# Mutating a minibinder against a Streptomyces response regulator

The target is a response regulator from Streptomyces: MLVVDDEPHLREQLTQTFLLAGYRVTCAAGGVQALNAAVAEPPDLVVLDVGLPDIDGWEVARQLRRLGRGGPVLFLTTGPAPTEADDPLGEFGGRTGDARIPKPLRLEEVVRRASEALAAENAEGG

The starting minibinder is: PSYYEANGQLIDDIKNAFDNIEKMGYSDENEALIDLLLKIILKFIPKEEAKEVLKEMLEKYPDDERVKEVLKEIEQ

Structure prediction before any mutation:
């Protein structure tokens, strides 16, 4: 799986949490780095901060989708409900497996949502 | 400092992204990625370093009109 967040402490916490849950984890600190990692080794799930410094996370997810690289995306958002400005076309709100998790994060919930996202993607038959 | 302020890291990541596009070959999906990378260069990379990156990219993609266009904008 790929964990994308520019905040080093949160990125490390997410990484350790998913390693302990049995995932193989690749990390990225920015959107360009995330795209490079996904091309080199396509992840089966992406945990993606929308507030990245180089590219917004919605655009990263759009590019991953265009390239056929990445699985379902768990978007880490700054509020309980995204605005239309976060996803103006609604491209990620109705897709199977994609989810939005508002900050502050509960790490147990992030792991549970990741498991649910992977289960939904597998049921769809890829 | 943020990922931006570490310009060396962003420049290296951009160069890596173009290398990945070269390995994958040209396609409509890869063209969208090239456009995004060029926007990042214009927005976040200092002008003199952006010129150097774009000139290196033209050595790999000498016929890419998007790279030529962006280089012209920076040189103005």
């Amino acid at each position: 799986m790929l964990v994308v967040d520019d905040e080093p402490h949160l990125r490390e916490q997410l990484t350790q949490t998913f390693l302990l849950a049995g995932y193989r984890v690749t990390c990225a600190a920015g959107g360009v780095q995330a795209l490079n990692a996904a091309v080199a080794e396509p992840p089966d799930l992406v945990v993606l901060d929308v507030g990245l410094p180089d590219i917004d996370g919605w655009e990263v997810a759009r590019q991953l989708r265009r390239l056929g690289r990445g699985g379902p995306v768990l978007f880490l958002t700054t509020g309980p409900a995204p605005t239309e400005a976060d996803d103006p076309l609604g491209e990620f709100g109705g897709r199977t497996g994609d989810a939005r998790i508002p900050k502050p994060l509960r790490l147990e919930e992030v792991v549970r949502r990741a498991s649910e996202a992977l289960a939904a993607e597998n049921a769809e038959g890829g | 400092p943020s990922y931006y302020e570490a310009n060396g890291q962003l420049i290296d990541d951009i160069k890596n992204a173009f290398d990945n596009i070269e390995k994958m070959g040209y396609s409509d999906e890869n063209e969208a990625l090239i456009d995004l990378l060029l926007k990042i260069i214009l927005k976040f990379i200092p002008k003199e370093e952006a010129k150097e990156v774009l000139k290196e990219m033209l050595e790999k993609y000498p016929d890419d009109e998007r790279v030529k266009e962006v280089l012209k904008e920076i040189e103005q």

Every structure here is a computed model, and every binding outcome is a prediction rather than a measurement.

## Helices 1 and 2 against the target

With L33V+I40N, the binder likely ranks far below the starting design, which remains the incumbent (the best so far). Both positions sit in binder helix 2, where L33 grazes target L35, Q63 and L67, and I40 rests against target I55. The mutant has no reliable bound model. Shortening one hydrophobic side chain and making another polar plausibly spoils the packing.

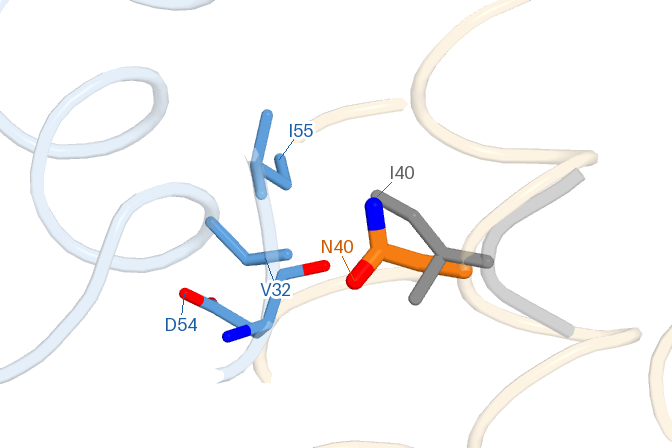
I40N beside target V32, D54 and I55, with the old side chain gray, the new one orange and target residues blue. Here and below, any dashes link polar atoms that lie close in one sampled model; the discussion ignores those that don't recur across predictions.

The predicted outcome of A17E+F44K is a much less stable complex, so the incumbent stays. Binder A17, in helix 1, has a backbone hydrogen bond with target N36, while F44, in helix 2, lies against target D54. The mutant cannot be placed confidently. Burying glutamate near hydrophobic target V32 and L35 could be costly, though neither mutation is tested alone.

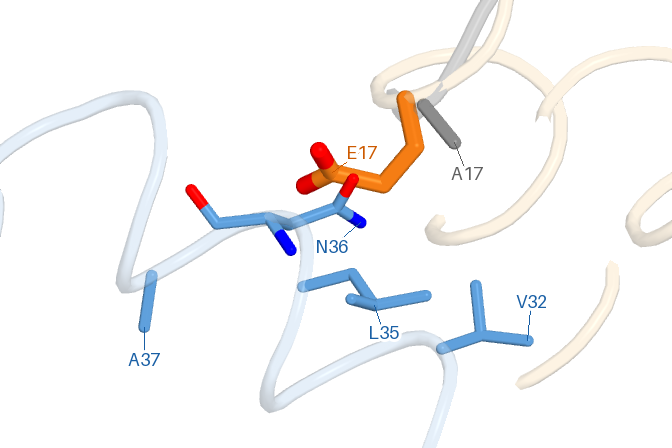
A17E laid onto the earlier design's pose, near target V32, L35 and N36.

Grafting N16D+F44H onto the incumbent improves its predicted grip, and both mutations carry forward. Binder position 16, in helix 1, only brushes target N36 before and after. H44 keeps a ring against target D54 and adds a hydrogen bond to its backbone, which a phenylalanine side chain cannot do. That is an attractive explanation, but N16D may also contribute.

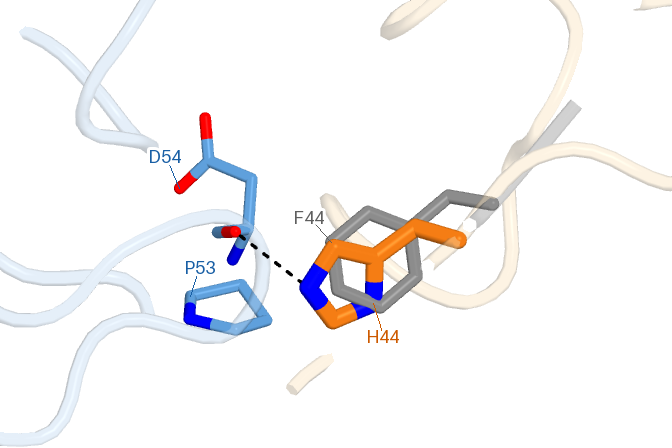
F44H beside target P53 and D54.

With P1R+A32V, the binder likely ranks alongside the incumbent, which is kept. Neither proline nor arginine at the binder's N-terminus holds a lasting target contact. In helix 2, valine leans on target R66 just as alanine does, so the extra methyl groups seem to fit without adding anything.

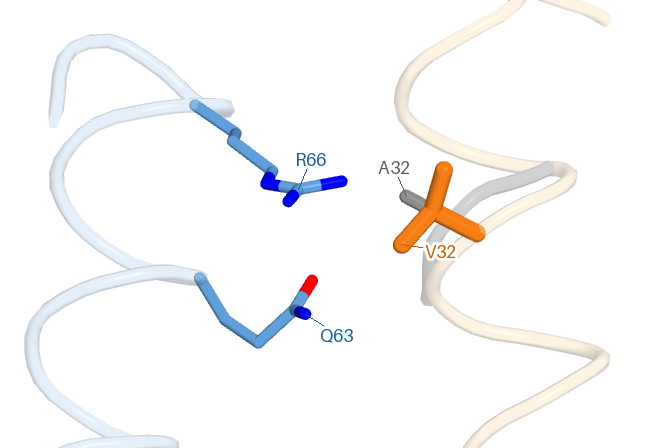
A32V beside target Q63 and R66.

L33V+L37N is predicted to destabilize the complex severely and is dropped. Binder L37, in helix 2, normally meets target V32, a nonpolar partner that offers asparagine no side-chain hydrogen bond. Valine at binder position 33 may also fall short of target L35, Q63 and L67. Without a trustworthy pose for the mutant, both remain inferences.

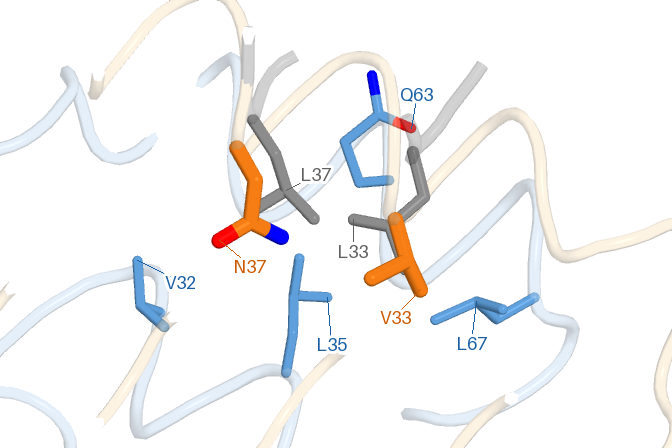
L33V+L37N with target V32, L35, Q63 and L67.

Adding D13N+I40Y greatly loosens the modelled grip, so the incumbent holds. Binder D13, in helix 1, sits against target V32 and Q33 and has a backbone hydrogen bond with target N36. Asparagine removes its charge, while tyrosine puts a bulky ring where I40 meets target I55. Either could matter, and no dependable pose emerges to distinguish them.

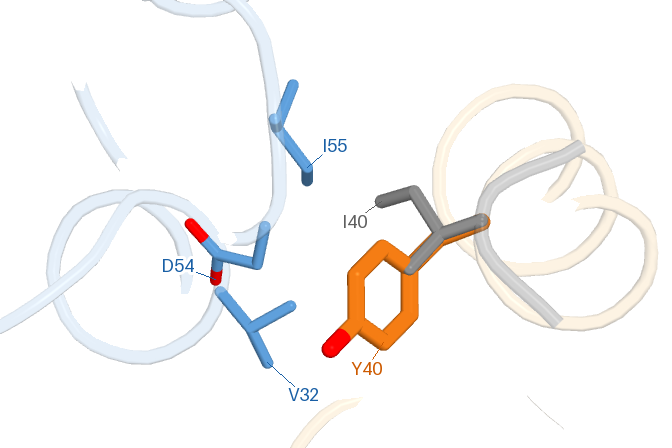
I40Y near target V32, D54 and I55.

## In and around helix 1

With D12K+M57Q, the binder likely ranks above the incumbent and replaces it. Neither position 12 in helix 1 nor position 57 in helix 3 touches the target steadily, before or after, so contacts do not explain the gain. The charge reversal or the more polar glutamine might act indirectly through the binder's own structure.

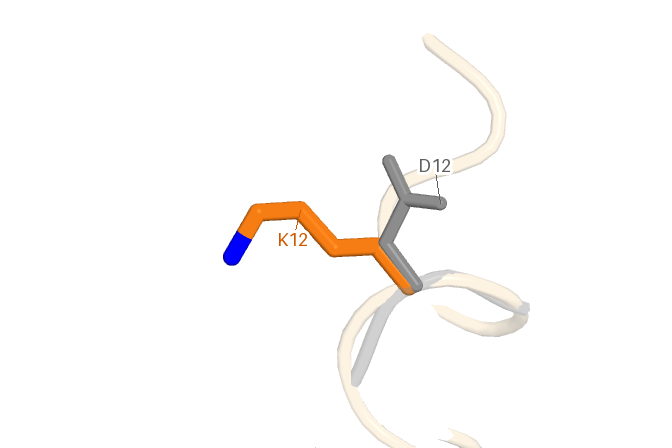
D12K, with no target residue close enough to draw.

The computed outcome of A17Q+M24V is strong destabilization, and the mutant is discarded. Binder Q17 touches and hydrogen-bonds to target N36, but the shorter V24 gives up methionine's contact with target V39. Binder N20 also loses its hold on target N36 and V39, and binder Y3 leaves target A29. The new hydrogen bond apparently cannot compensate for this end of helix 1 disengaging.

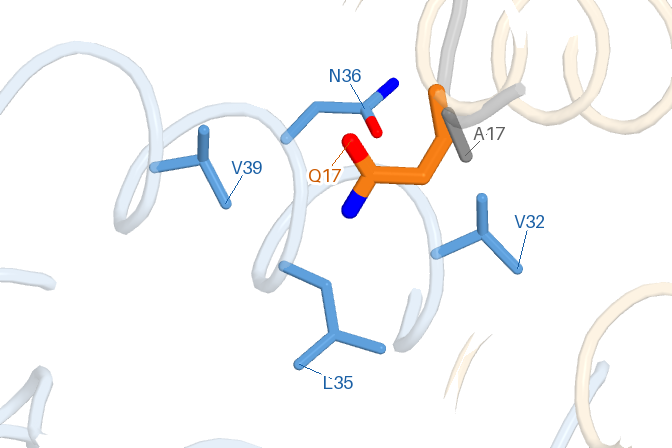
A17Q among target V32, L35, N36 and V39.

Grafting D13N+A17L onto the incumbent loosens its predicted grip, so the pair is not kept. Binder N13 retains aspartate's contacts, and L17 keeps the backbone hydrogen bond while adding packing against target V32, L35 and N36. Binder L33 gains target Q63, while binder Y3 loses target A29. These contacts hardly explain a decline, which makes the lost charge at position 13 a suspect.

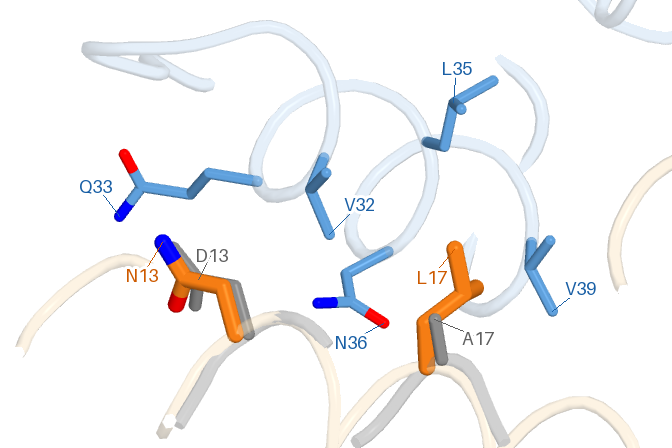
D13N+A17L with target V32, Q33, L35 and N36.

With D13M+A32Y, the binder likely falls far below the incumbent, which stays. Methionine removes the carboxylate beside target V32 and Q33, and tyrosine replaces a small methyl group against target R66. Lost polarity and crowding are both possible causes, but the mutant's placement is too uncertain to show new contacts.

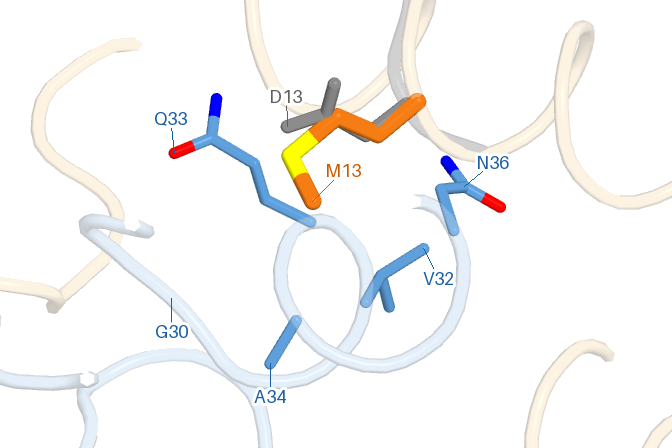
D13M laid onto the earlier design's pose, near target V32, Q33 and N36.

A17V+N20A is expected to destabilize the complex and is set aside. Binder V17 touches target N36 and A20 still touches target V39, but positions 13, 17 and 20 all lose their hydrogen bonds with target N36. Binder Y3 also leaves target P53, and binder I40 takes over from L37 against target V32. Losing the bonds around the target's asparagine seems the likeliest cost.

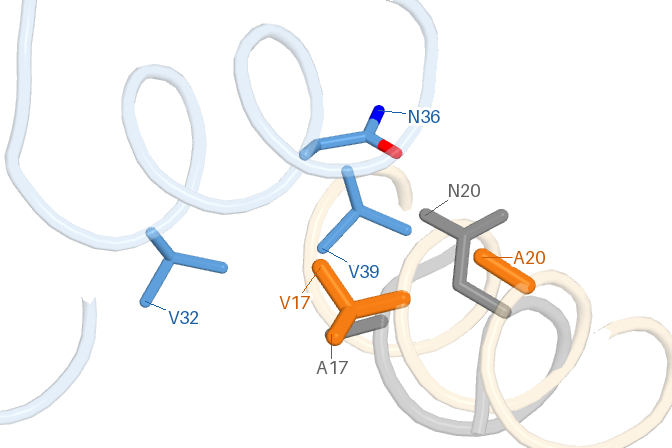
A17V+N20A beside target V32, N36 and V39.

Putting L10T+D13L on the incumbent sharply weakens its predicted hold, and neither mutation is kept. In the incumbent, L10 of helix 1 nestles against target V32 and D54. Threonine offers less hydrophobic surface there, while leucine at position 13 removes the charge next to target Q33. Both exchanges may be mismatches, though no credible bound model is available to check.

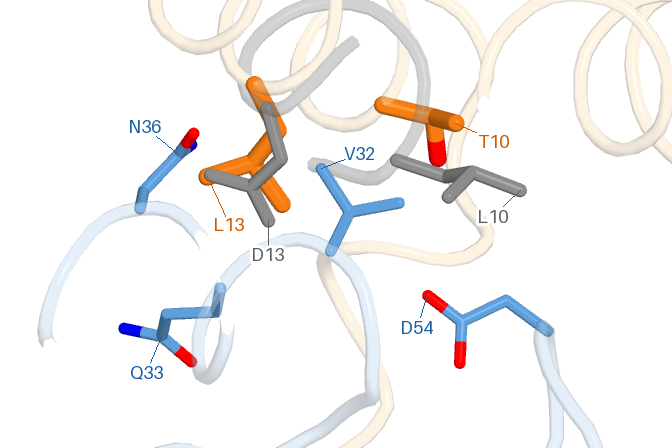
L10T+D13L with target V32, Q33, N36 and D54.

## The N-terminal loop and the helical face

With Y3T+H44K, the binder likely ranks level with the incumbent, so Y3 and H44 remain. In the binder's loop, Y3 spans target A29, G30, Q33, P53 and D54, whereas threonine makes no lasting contact. K44 still touches target D54 but lacks histidine's backbone hydrogen bond. Binder Y4 may compensate by reaching target G30 and hydrogen-bonding to the backbone of target Q33, and lysine's charge should suit the nearby aspartate.

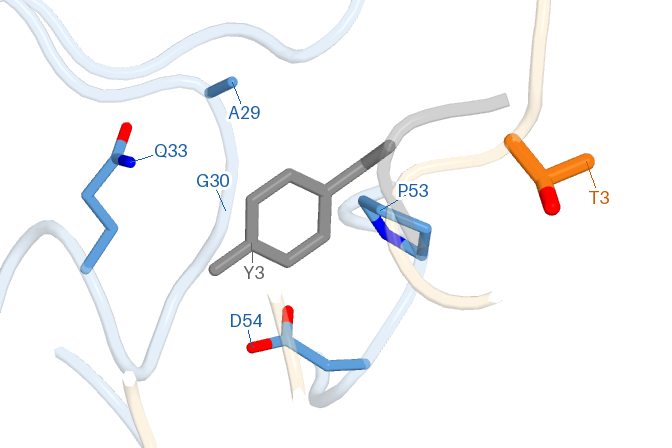
Y3T near target A29, G30, Q33, P53 and D54.

The predicted outcome of D13F+A32Q is a far less stable complex, leaving the incumbent in place. Binder F13 preserves aspartate's contacts with target V32, Q33 and N36, and Q32 adds a hydrogen bond to target R66 while staying packed against it. The contacts do not account for the drop, although position 13 has again lost its carboxylate.

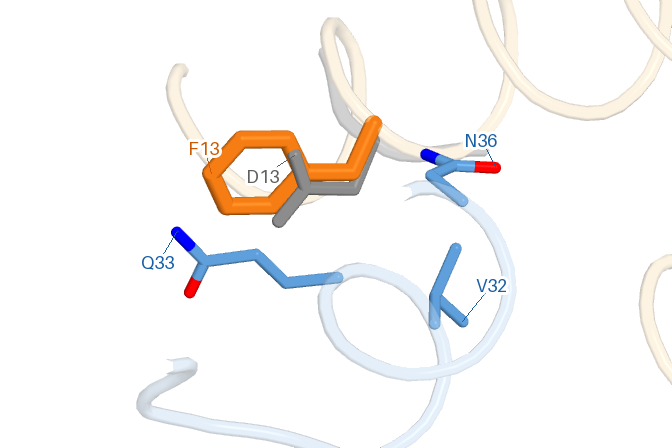
D13F beside target V32, Q33 and N36.

Grafting on D13E+L37F greatly loosens the computed grip, and the pair is rejected. Binder E13 keeps the charge and adds hydrogen bonds to target Q33 and N36, while F37 reaches target L35 as well as V32. Binder L33 gains target Q63, but binder L10 and E29 lose target D54 and R66, respectively. The larger side chains may gain local contacts by disturbing the fit elsewhere.

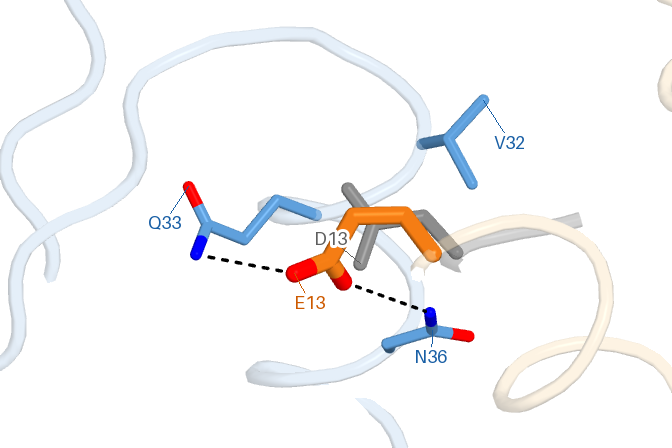
D13E beside target V32, Q33 and N36.

With P1Q+L36F, the binder likely ranks below the incumbent, which stands. Binder position 1 still has no steady partner. In helix 2, L36 lies across target I55, E59 and Q63, and phenylalanine trades target E59 for L35, while binder L10 loses target D54. A rigid ring may follow this surface less well than leucine.

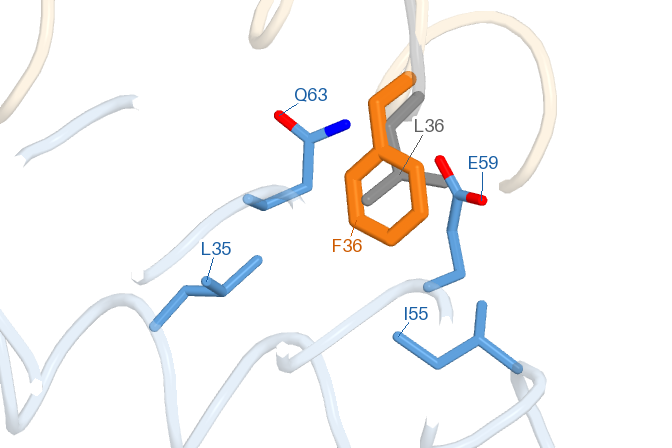
L36F among target L35, I55, E59 and Q63.

A17L+N30T is predicted to stabilize the complex, and this mutant becomes the incumbent. Binder L17 keeps the backbone hydrogen bond with target N36 and now presses against target V32, L35 and N36. In helix 2, T30 gives up a glancing contact with target L67, while L33 settles onto target L35, Q63 and L67. Binder Y3 loses target P53. Fuller hydrophobic packing is a plausible cause and points to D13N as the liability in D13N+A17L, though A17L is never tested alone.

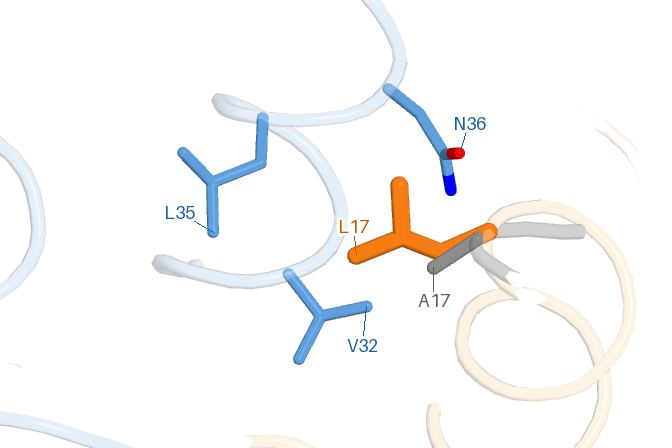
A17L beside target V32, L35 and N36.

Adding Q9F+L17F to this incumbent loosens its predicted grip drastically, so both are dropped. Binder Q9, in helix 1, only skims target Q33, whereas F9 contacts target V32 and D54. F17 keeps touching target L35 and N36 but loses target V32 and the backbone hydrogen bond. Binder I40 gains target V32, while binder Y3 and Y4 lose target A29 and P53, respectively. The rings may be too bulky to seat the helix and loop together.

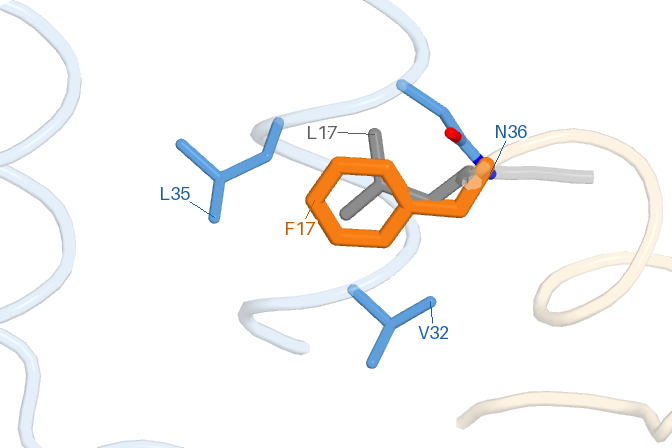
L17F beside target V32, L35 and N36.

## The whole interface

The best design carries D12K+N16D+A17L+N30T+F44H+M57Q. It is predicted to bind far better than the start, and its interface is modelled with confidence.

Its sequence is: PSYYEANGQLIKDIKDLFDNIEKMGYSDETEALIDLLLKIILKHIPKEEAKEVLKEQLEKYPDDERVKEVLKEIEQ

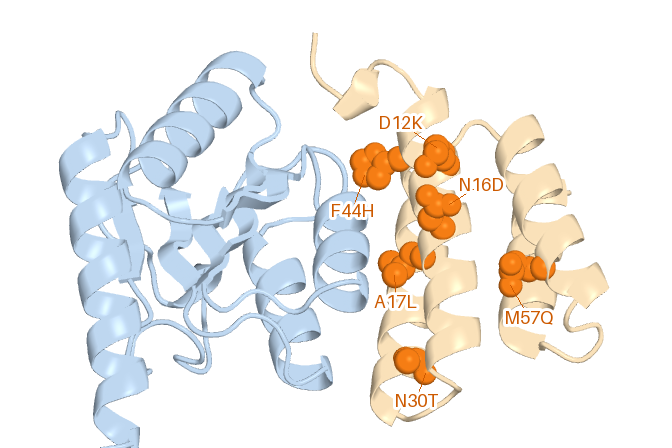
The final complex, with the target pale blue, the binder pale orange and side chains that differ from the start as orange spheres.

The predictions favor a binder with an aliphatic center: L10, L17 and L37 around target V32, L17 and L33 on target L35, and L36 and I40 on target I55. Because mutations come in pairs, the preference at any single position is an inference.

Around that center, they favor binder D13 and N20, with their hydrogen bonds to target N36 intact, and the long M24 reaching target V39. A small residue at binder position 32, alanine or valine, suits target R66, which binder E29 also touches. Binder Y3, Y4 and H44 cover the target loops around G30 and D54, an edge that tolerates Y3T+H44K.

The models argue against replacing binder D13, since every mutant that does so fares worse, even with asparagine or glutamate. They also disfavor polar side chains at binder positions 10, 17, 37 and 40, shortening L33, and aromatic rings at 17, 36, 37 and 40, where leucine or isoleucine appears to fit best.